# Reading the interface of a minibinder against ThiS

Our starting design is a helical minibinder of 84 residues that lays its second and third helices against the sulfur carrier protein ThiS.

Target sequence: MTITVLVNGERRALEDPVELGALVARFTSAPSGVAAALNETVVPRSRWAATRLAEGDRVEILTAVQGG

Starting design: DDELIDEFLEETAKLFKQIKKGGSFKKLFKIARKLVKIYRKVRKKIKKTKDSKKKAKLEKILKLLVMLIQILLAIMEKIEKKQQ

Predicted starting complex, target first:
């Protein structure tokens, strides 16, 4: 079963269930310099594994520029 | 351009004020939400900007936004732990 979320303003289909941490790992391999927000609410890294995504969620993956 | 920079500087000033006061989780959370919105606007502007000088300036602001958001999250986590 799939859900659709917005990631950085673009629609993405994801296999449900999916946690925020898994989504972030798909979009960046950077070990640091990455933050995430769910529905305009910042989510600390310690909560990414426990933060489940739902249909229609908006996720912002906040990355530093390359080499940063 | 200048409008996004002004918004960024304004929210940064609010953040430093809250840090000095030992700011509340709720106020820091509101600042974080505004920084995320500014990040989104800056990211969109970078995609549309072709002038290399303007683009480099916006990329610096984007780096600073990510750094500030990470600092803010670390502070909010510490506040949360102390309340336990």
């Amino acid at each position: 079963m799939t859900i659709t979320v917005l990631v950085n303003g673009e629609r993405r289909a994801l296999e449900d269930p999916v946690e925020l941490g898994a989504l972030v790992a798909r979009f960046t391999s950077a070990p640091s310099g990455v933050a995430a927000a769910l529905n305009e609410t910042v989510v600390p890294r310690s909560r990414w594994a426990a933060t489940r995504l739902a249909e229609g969620d908006r996720v912002e993956i906040l990355t530093a520029v390359q080499g940063g | 351009d200048d409008e996004l920079i002004d918004e960024f500087l304004e929210e940064t000033a609010k953040l430093f004020k809250q840090i000095k006061k030992g700011g509340s989780f709720k106020k820091l959370f509101k600042i974080a939400r505004k920084l995320v919105k500014i990040y989104r606007k800056v990211r969109k502007k970078i995609k549309k900007t072709k002038d290399s000088k303007k683009k480099a300036k916006l990329e610096k602001i984007l780096k600073l936004l990510v750094m500030l958001i990470q600092i803010l999250l670390a502070i909010m986590e510490k506040i949360e732990k102390k309340q336990q």

Helix 2 faces the target's acidic Glu40 and Glu60, while helix 3 covers target Val42, Pro44 and Leu62. Residues are the binder's unless marked as the target's. Every structure and every effect on binding here comes from computation, not experiment.

## R40H+Q70I+E77L

Arg40 forms salt bridges with target Glu40 and Glu60, Gln70 hydrogen-bonds to the backbone of target Val34, and Glu77 touches target Pro44. Does this design gain or lose affinity?

It is predicted to lose a great deal, so the start remains the running best. No reliable pose emerges, though removing those polar links is a plausible cause.

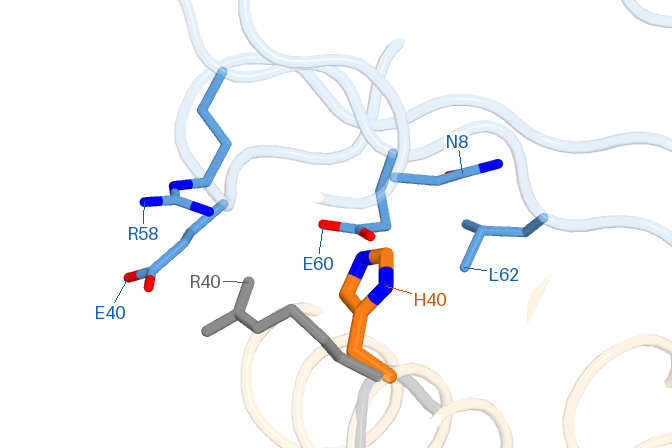
R40H laid onto the earlier pose near target Glu40 and Glu60, with the old side chain gray, the new one orange and target residues blue. Only one of the repeated predictions is pictured each time, with dashes for its possible hydrogen bonds; the text follows the consensus of the predictions, so the two can differ.

## R43Y+E59W+V66M

Arg43 touches target Asn8, Val66 meets target Leu62 and Thr63, and Glu59 has no steady partner. Are these replacements beneficial, detrimental or neutral?

Detrimental, by prediction, and they are dropped. The pose is too uncertain to explain why.

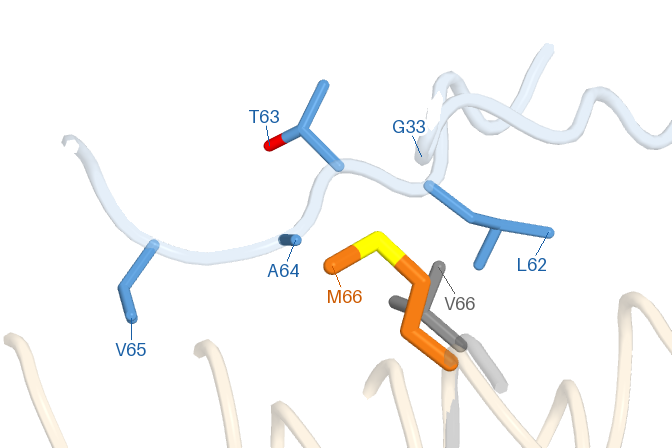
V66M laid onto the earlier pose near target Leu62 and Thr63.

## F29Y+A32G

On helix 2, Phe29 rests on target Thr41 and Ala32 on target Val42. Would this pair disrupt binding?

No, it enhances predicted binding and gives us a new running best. Tyr29 reaches both target residues, while Gly32 only grazes target Val42. Losing the methyl group may let the ring settle closer, but neither replacement is tested alone.

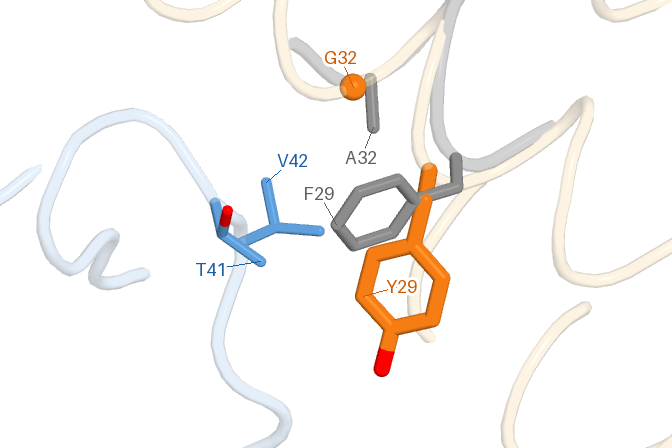
F29Y+A32G beside target Thr41 and Val42.

## R40M+K63N

Arg40 pairs with two target glutamates but also lies near target Arg58. Lys63, on helix 3, makes no lasting contact. How do these replacements alter recognition?

Modelled recognition improves, and both are carried forward. Met40 lies against target Glu60, which now pairs with Arg43. Asn63 touches target Ala64 and hydrogen-bonds to the backbone of target Val65. Relief of charge repulsion and a hold on the target's C-terminal tail may both contribute.

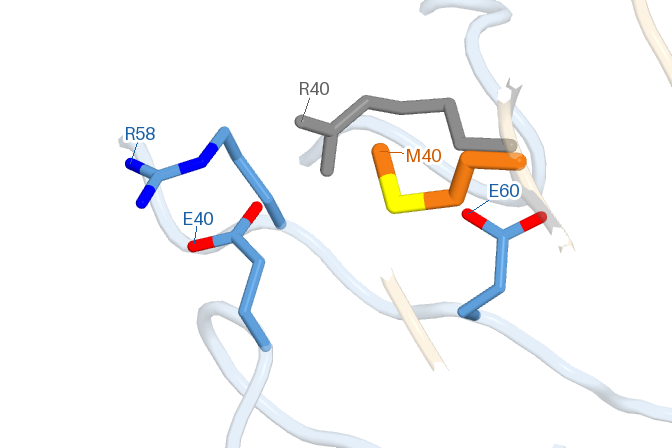
R40M among target Glu40, Arg58 and Glu60.

## R33Q+V66N

Arg33 hydrogen-bonds to the backbone of target Asn39, and Val66 covers target Leu62 and Thr63. Does this design bind better?

No, it is predicted to bind worse and is set aside. Gln33 lacks that bond, and neither Asn66 nor Ile69 holds target Leu62. A polar amide probably suits this hydrophobic patch poorly.

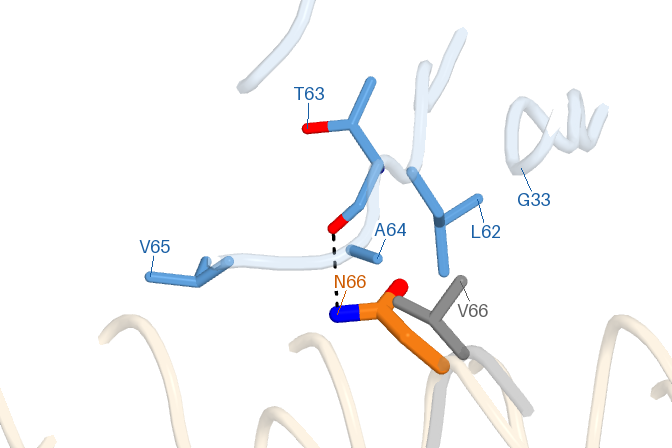
V66N near target Leu62 and Thr63.

## Y29W+Q70A

Tyr29 spans target Thr41 and Val42, and Gln70 sits against target Gly33. Does replacing them cost us anything?

Yes, much predicted binding is lost, and we keep neither. Trp29 retains only target Thr41, and Ala70 has no steady contact. The larger ring may fit less well, while alanine seems too short.

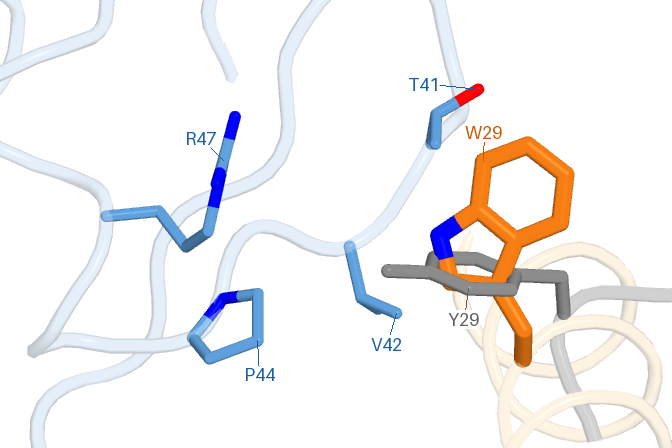
Y29W beside target Thr41 and Val42.

## R33H+V66I+E80T

Arg33 contacts target Asn39 and Glu40, Val66 meets target Leu62 and Thr63, and Glu80 pairs with target Arg47. Tell me, is affinity gained or lost?

Neither; computed affinity is about the same, and the running best stands. His33 hydrogen-bonds to the backbone of target Glu40, and Ile66 keeps valine's partners. Thr80 gives up the salt bridge, perhaps offset by new hydrogen bonds between Glu77 and target Ser46.

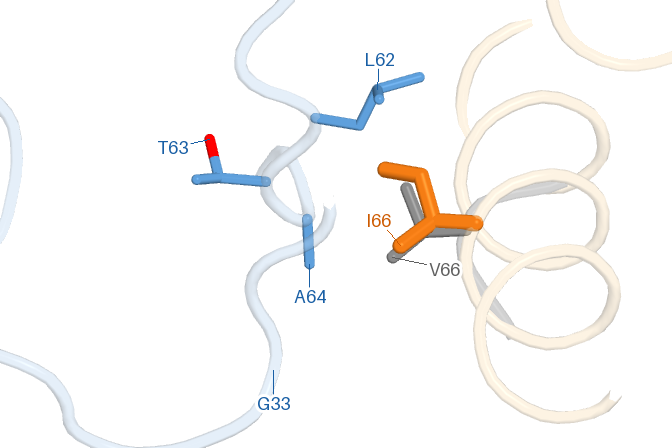
V66I near target Leu62 and Thr63.

## G32K+Y39L+L72Y

Gly32 and Leu72 both brush target Val42, while Tyr39 lies over target Glu60 and Leu62. Which fits this set: beneficial, detrimental or neutral?

Strongly detrimental in the prediction, so it is discarded. Without a trustworthy pose, crowding around target Val42 and loss of the ring at 39 are only guesses.

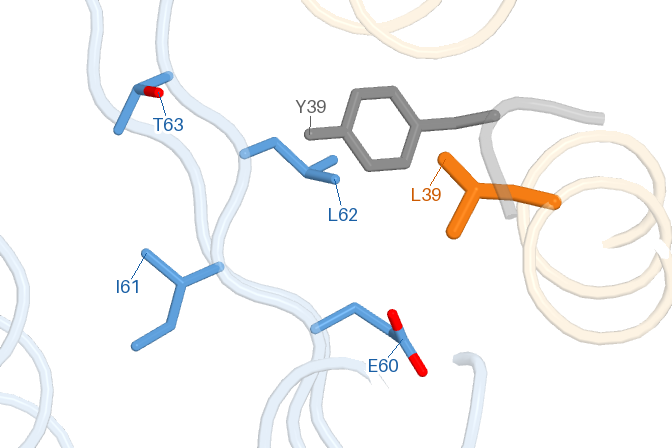
Y39L near target Glu60 and Leu62.

## K37R+E59K+E77K

Lys37 touches target Glu40, Glu59 rests on target Val65, and Glu77 skims target Pro44 and Arg45. Would these replacements disrupt binding?

No, they enhance modelled binding, and all three enter the running best. Arg37 forms a salt bridge with target Glu40, as does Lys47 with target Glu10. Lys59 lies along target Val65 and Gly67 and hydrogen-bonds to the backbone of target Gln66, while Lys77 has no steady partner. Better charge pairing and a longer grip on the tail could each help.

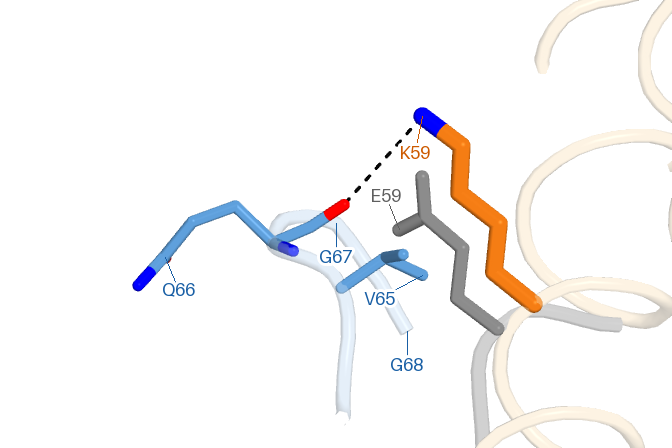
E59K beside target Val65, Gln66 and Gly67.

## Y29S+M40R+L62Y

Tyr29 covers target Thr41 and Val42, Met40 meets target Glu60, and the binder's own Leu62 touches target Val65. How does recognition change?

Predicted recognition worsens sharply, and the design is dropped. Tyr62 adds a hydrogen bond to the backbone of target Thr63, but Ser29 loses the ring's contacts. Arg40 pairs with target Glu40 yet again approaches target Arg58. Lost packing and renewed repulsion probably outweigh the additions.

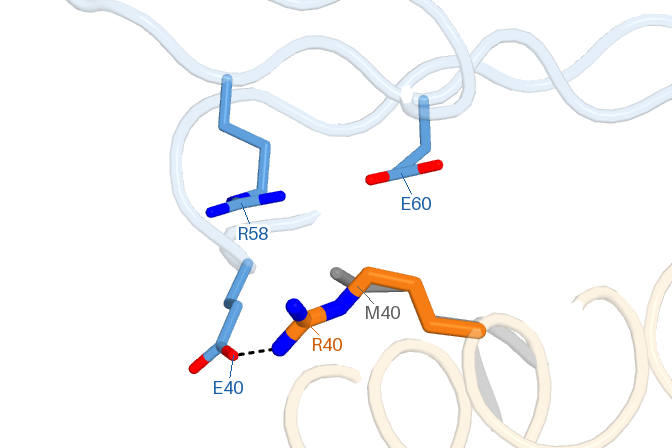
M40R among target Glu40, Arg58 and Glu60.

## K60A+L72N

On helix 3, Lys60 touches the target's terminal Gly68, and Leu72 just reaches target Val42. Is binding better with this pair?

No, it is computed to be far worse, and neither stays. Both new residues lack steady contacts, and Tyr29 and Met76 come away from target Val42. Lys60 may secure the tail, and Leu72 may support its neighbours' packing.

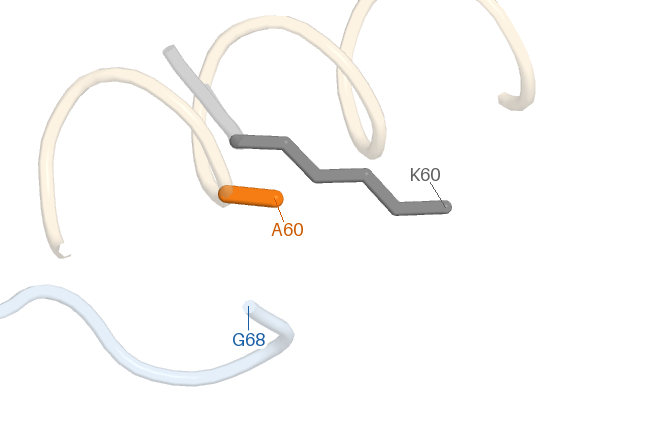
K60A beside target Gly68.

## Y39F+K78R

Tyr39 lies against target Glu60 and Leu62, while Lys78 has no regular target partner. Is there a cost in binding?

No, predicted binding roughly holds, and the running best is unchanged. Phe39 keeps target Leu62, and Arg78 stays unengaged. The tyrosine hydroxyl therefore looks dispensable.

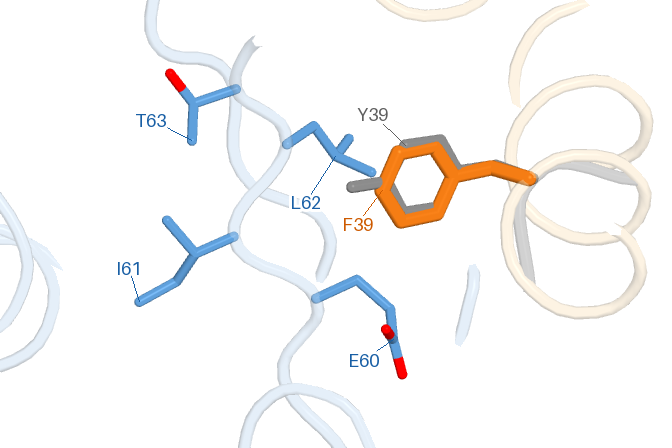
Y39F near target Glu60 and Leu62.

## V36A+K59W

Val36 sits on target Ala37 and Glu40, and Lys59 follows the target's tail from Val65 to Gly67. Does affinity rise or fall?

Expected affinity falls steeply, so both are dropped. Ala36 makes only glancing contacts, and Trp59 keeps just target Val65. Alanine probably underfills its site, while the rigid ring seems a poor substitute for lysine's reach and hydrogen bond.

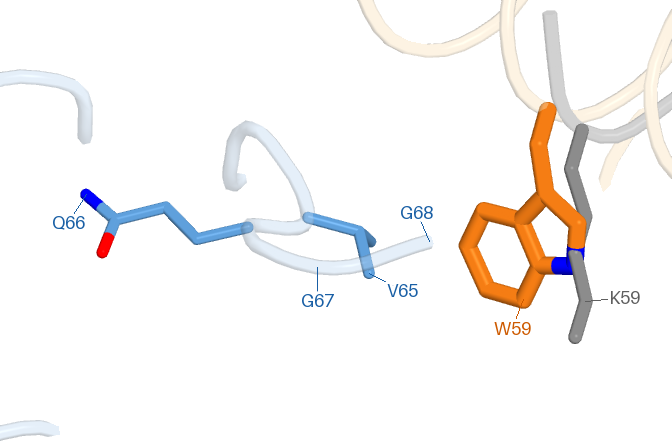
K59W beside target Val65, Gln66 and Gly67.

## R33F+A56V+K59S

Arg33 now pairs with target Glu40, Ala56 grazes target Gly67 and Gly68, and Lys59 holds the tail. Would you call this set beneficial, detrimental or neutral?

Detrimental, as modelled, and it is not kept. Phe33 still touches target Glu40, but that residue loses both its salt bridges. Val56 has no steady contact and Ser59 scarcely reaches target Val65, suggesting that the long, positive side chains are missed.

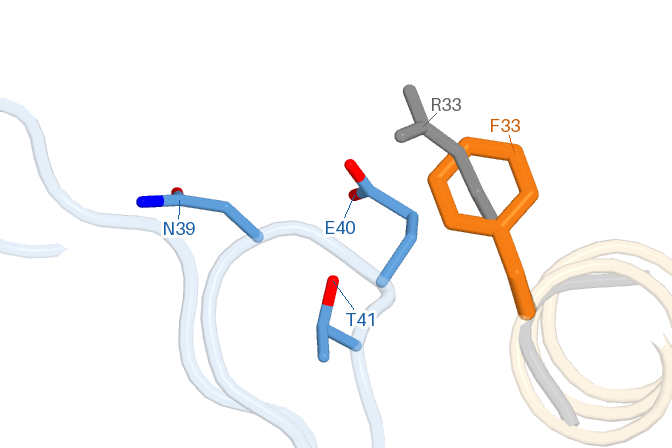
R33F near target Asn39, Glu40 and Thr41.

## Y29L+R43S

Tyr29 rests on target Thr41 and Val42, while Arg43 bonds to the backbone of target Asn8 and pairs with target Glu60. Would replacing them disrupt binding?

Yes, predicted binding weakens, and the running best stands. Leu29 only skims the ring's partners, and Ser43 holds neither of arginine's. Both appear too short.

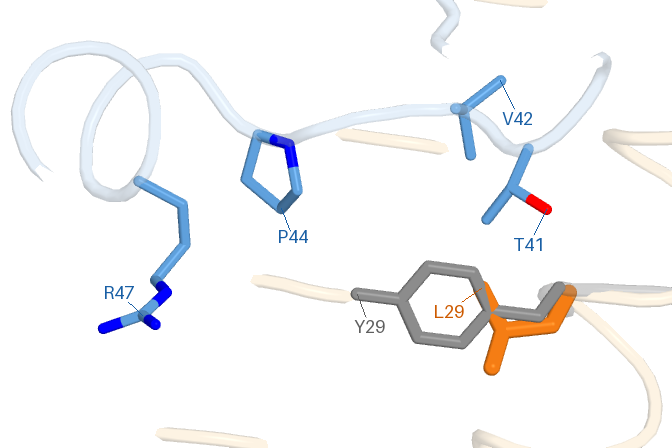
Y29L beside target Thr41 and Val42.

## K53R+K54Q+N63K

Lys53 and Lys54 have no steady target contacts, whereas Asn63 touches target Ala64 and bonds to the backbone of target Val65. What happens to recognition?

Computed recognition worsens, and the set is dropped. Positions 53 and 54 remain unengaged. Lys63 keeps target Ala64 but lacks the hydrogen bond, and binder Lys59 and Leu62 slip off target Val65. That bond may position the tail for its neighbours.

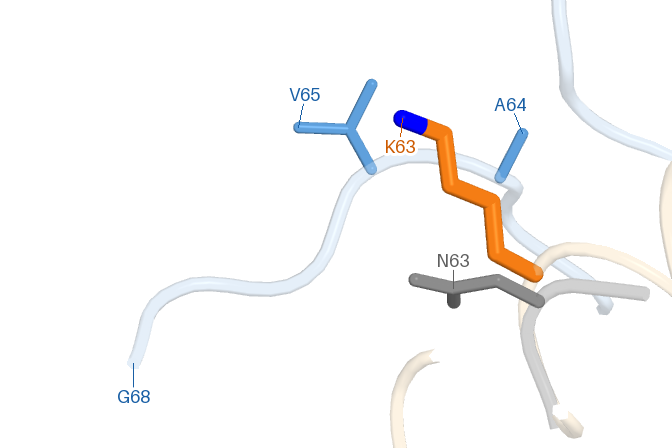
N63K near target Ala64 and Val65.

## R37Y+K47N+N63V

Arg37 pairs with target Glu40, Lys47 pairs with target Glu10, and Asn63 bonds to the tail's backbone. Does this design bind the target better?

No, worse by prediction, so we leave it. Tyr37 touches target Glu40 and Val63 touches target Ala64, but both salt bridges and asparagine's hydrogen bond are gone. New backbone bonds from Arg33 and Tyr39 apparently cannot compensate.

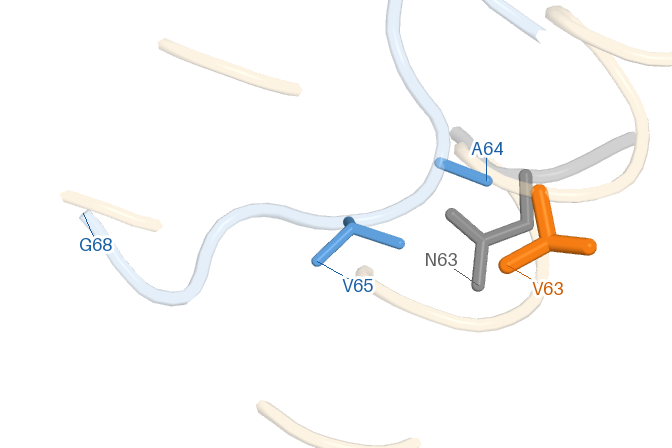
N63V near target Ala64 and Val65.

## R37Y+L73R+E80Q

Arg37 pairs with target Glu40, Leu73 covers target Val42 and Pro44, and Glu80 brushes target Ser46. Do these replacements cost us anything?

Yes, the predicted loss is large, and none is kept. No dependable pose is available, but putting arginine's charge on a hydrophobic patch is a reasonable suspect.

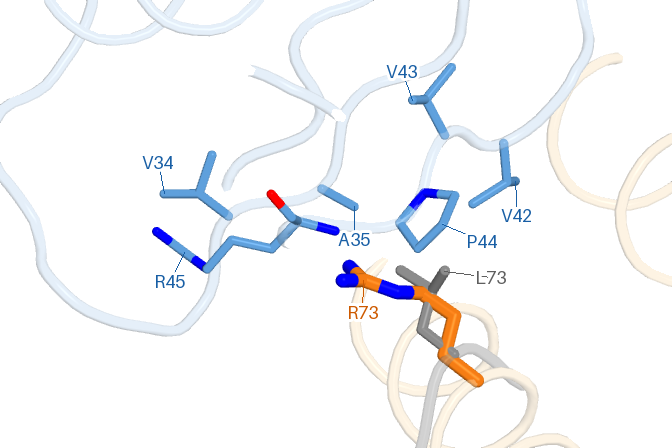
L73R near target Val42 and Pro44.

## V66I+Q70D

Val66 meets target Leu62 and Thr63, and Gln70 hydrogen-bonds to the backbone of target Gly33. Tell me, does this design gain or lose affinity?

It loses much of its predicted affinity and is dropped. Ile66 adds contacts with target Gly33 and Ala64, but Asp70 has no steady partner. Since V66I appeared earlier in a neutral design, suspicion falls on aspartate, which is shorter than glutamine and lacks its hydrogen-bond donor.

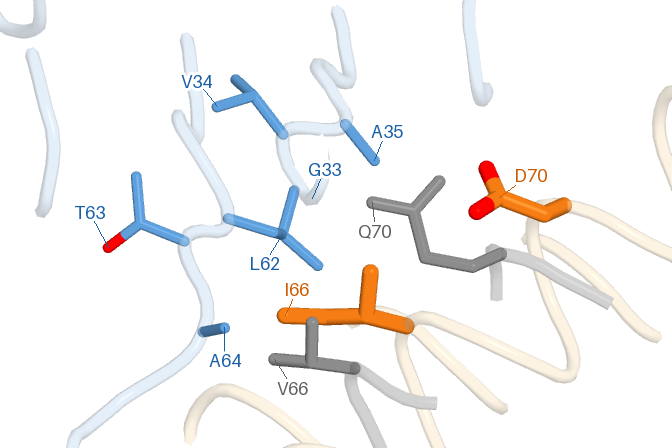
V66I+Q70D near target Gly33, Leu62 and Thr63.

## What ThiS wants from a binder

The overall best design carries F29Y+A32G+K37R+R40M+E59K+K63N+E77K. It is predicted to bind far better than the start, with a confidently modelled interface.

Final design: DDELIDEFLEETAKLFKQIKKGGSFKKLYKIGRKLVRIYMKVRKKIKKTKDSKKKAKLKKILNLLVMLIQILLAIMKKIEKKQQ

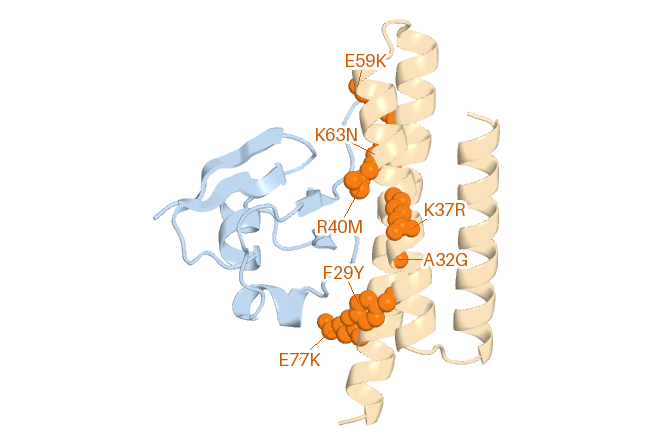
The whole final complex, with the target pale blue, the binder pale orange and side chains that differ from the start as orange spheres.

Because the replacements came in groups, preferences at single positions are inferences. On helix 2, the predictions favor long, positive side chains at 33, 37, 43 and 47, facing target Glu40, Glu60 and Glu10, although histidine at 33 appears tolerable. Position 40 lies near target Arg58 and seems better served by neutral methionine.

For packing, they favor tyrosine at 29 over target Thr41 and Val42, valine at 36 on target Ala37, and leucine at 73 against target Val42 and Pro44. Target Leu62 suits tyrosine or phenylalanine at 39 and valine or isoleucine at 66.

On helix 3, they favor hydrogen bonds to the target's backbone: Gln70 at target Gly33, and Lys59 and Asn63 along the tail, with Lys60 touching its tip. They argue against shrinking the packing residues, putting polar groups at 66, 72 or 73, and trading the backbone bonders for side chains that cannot reach or bond in the same way.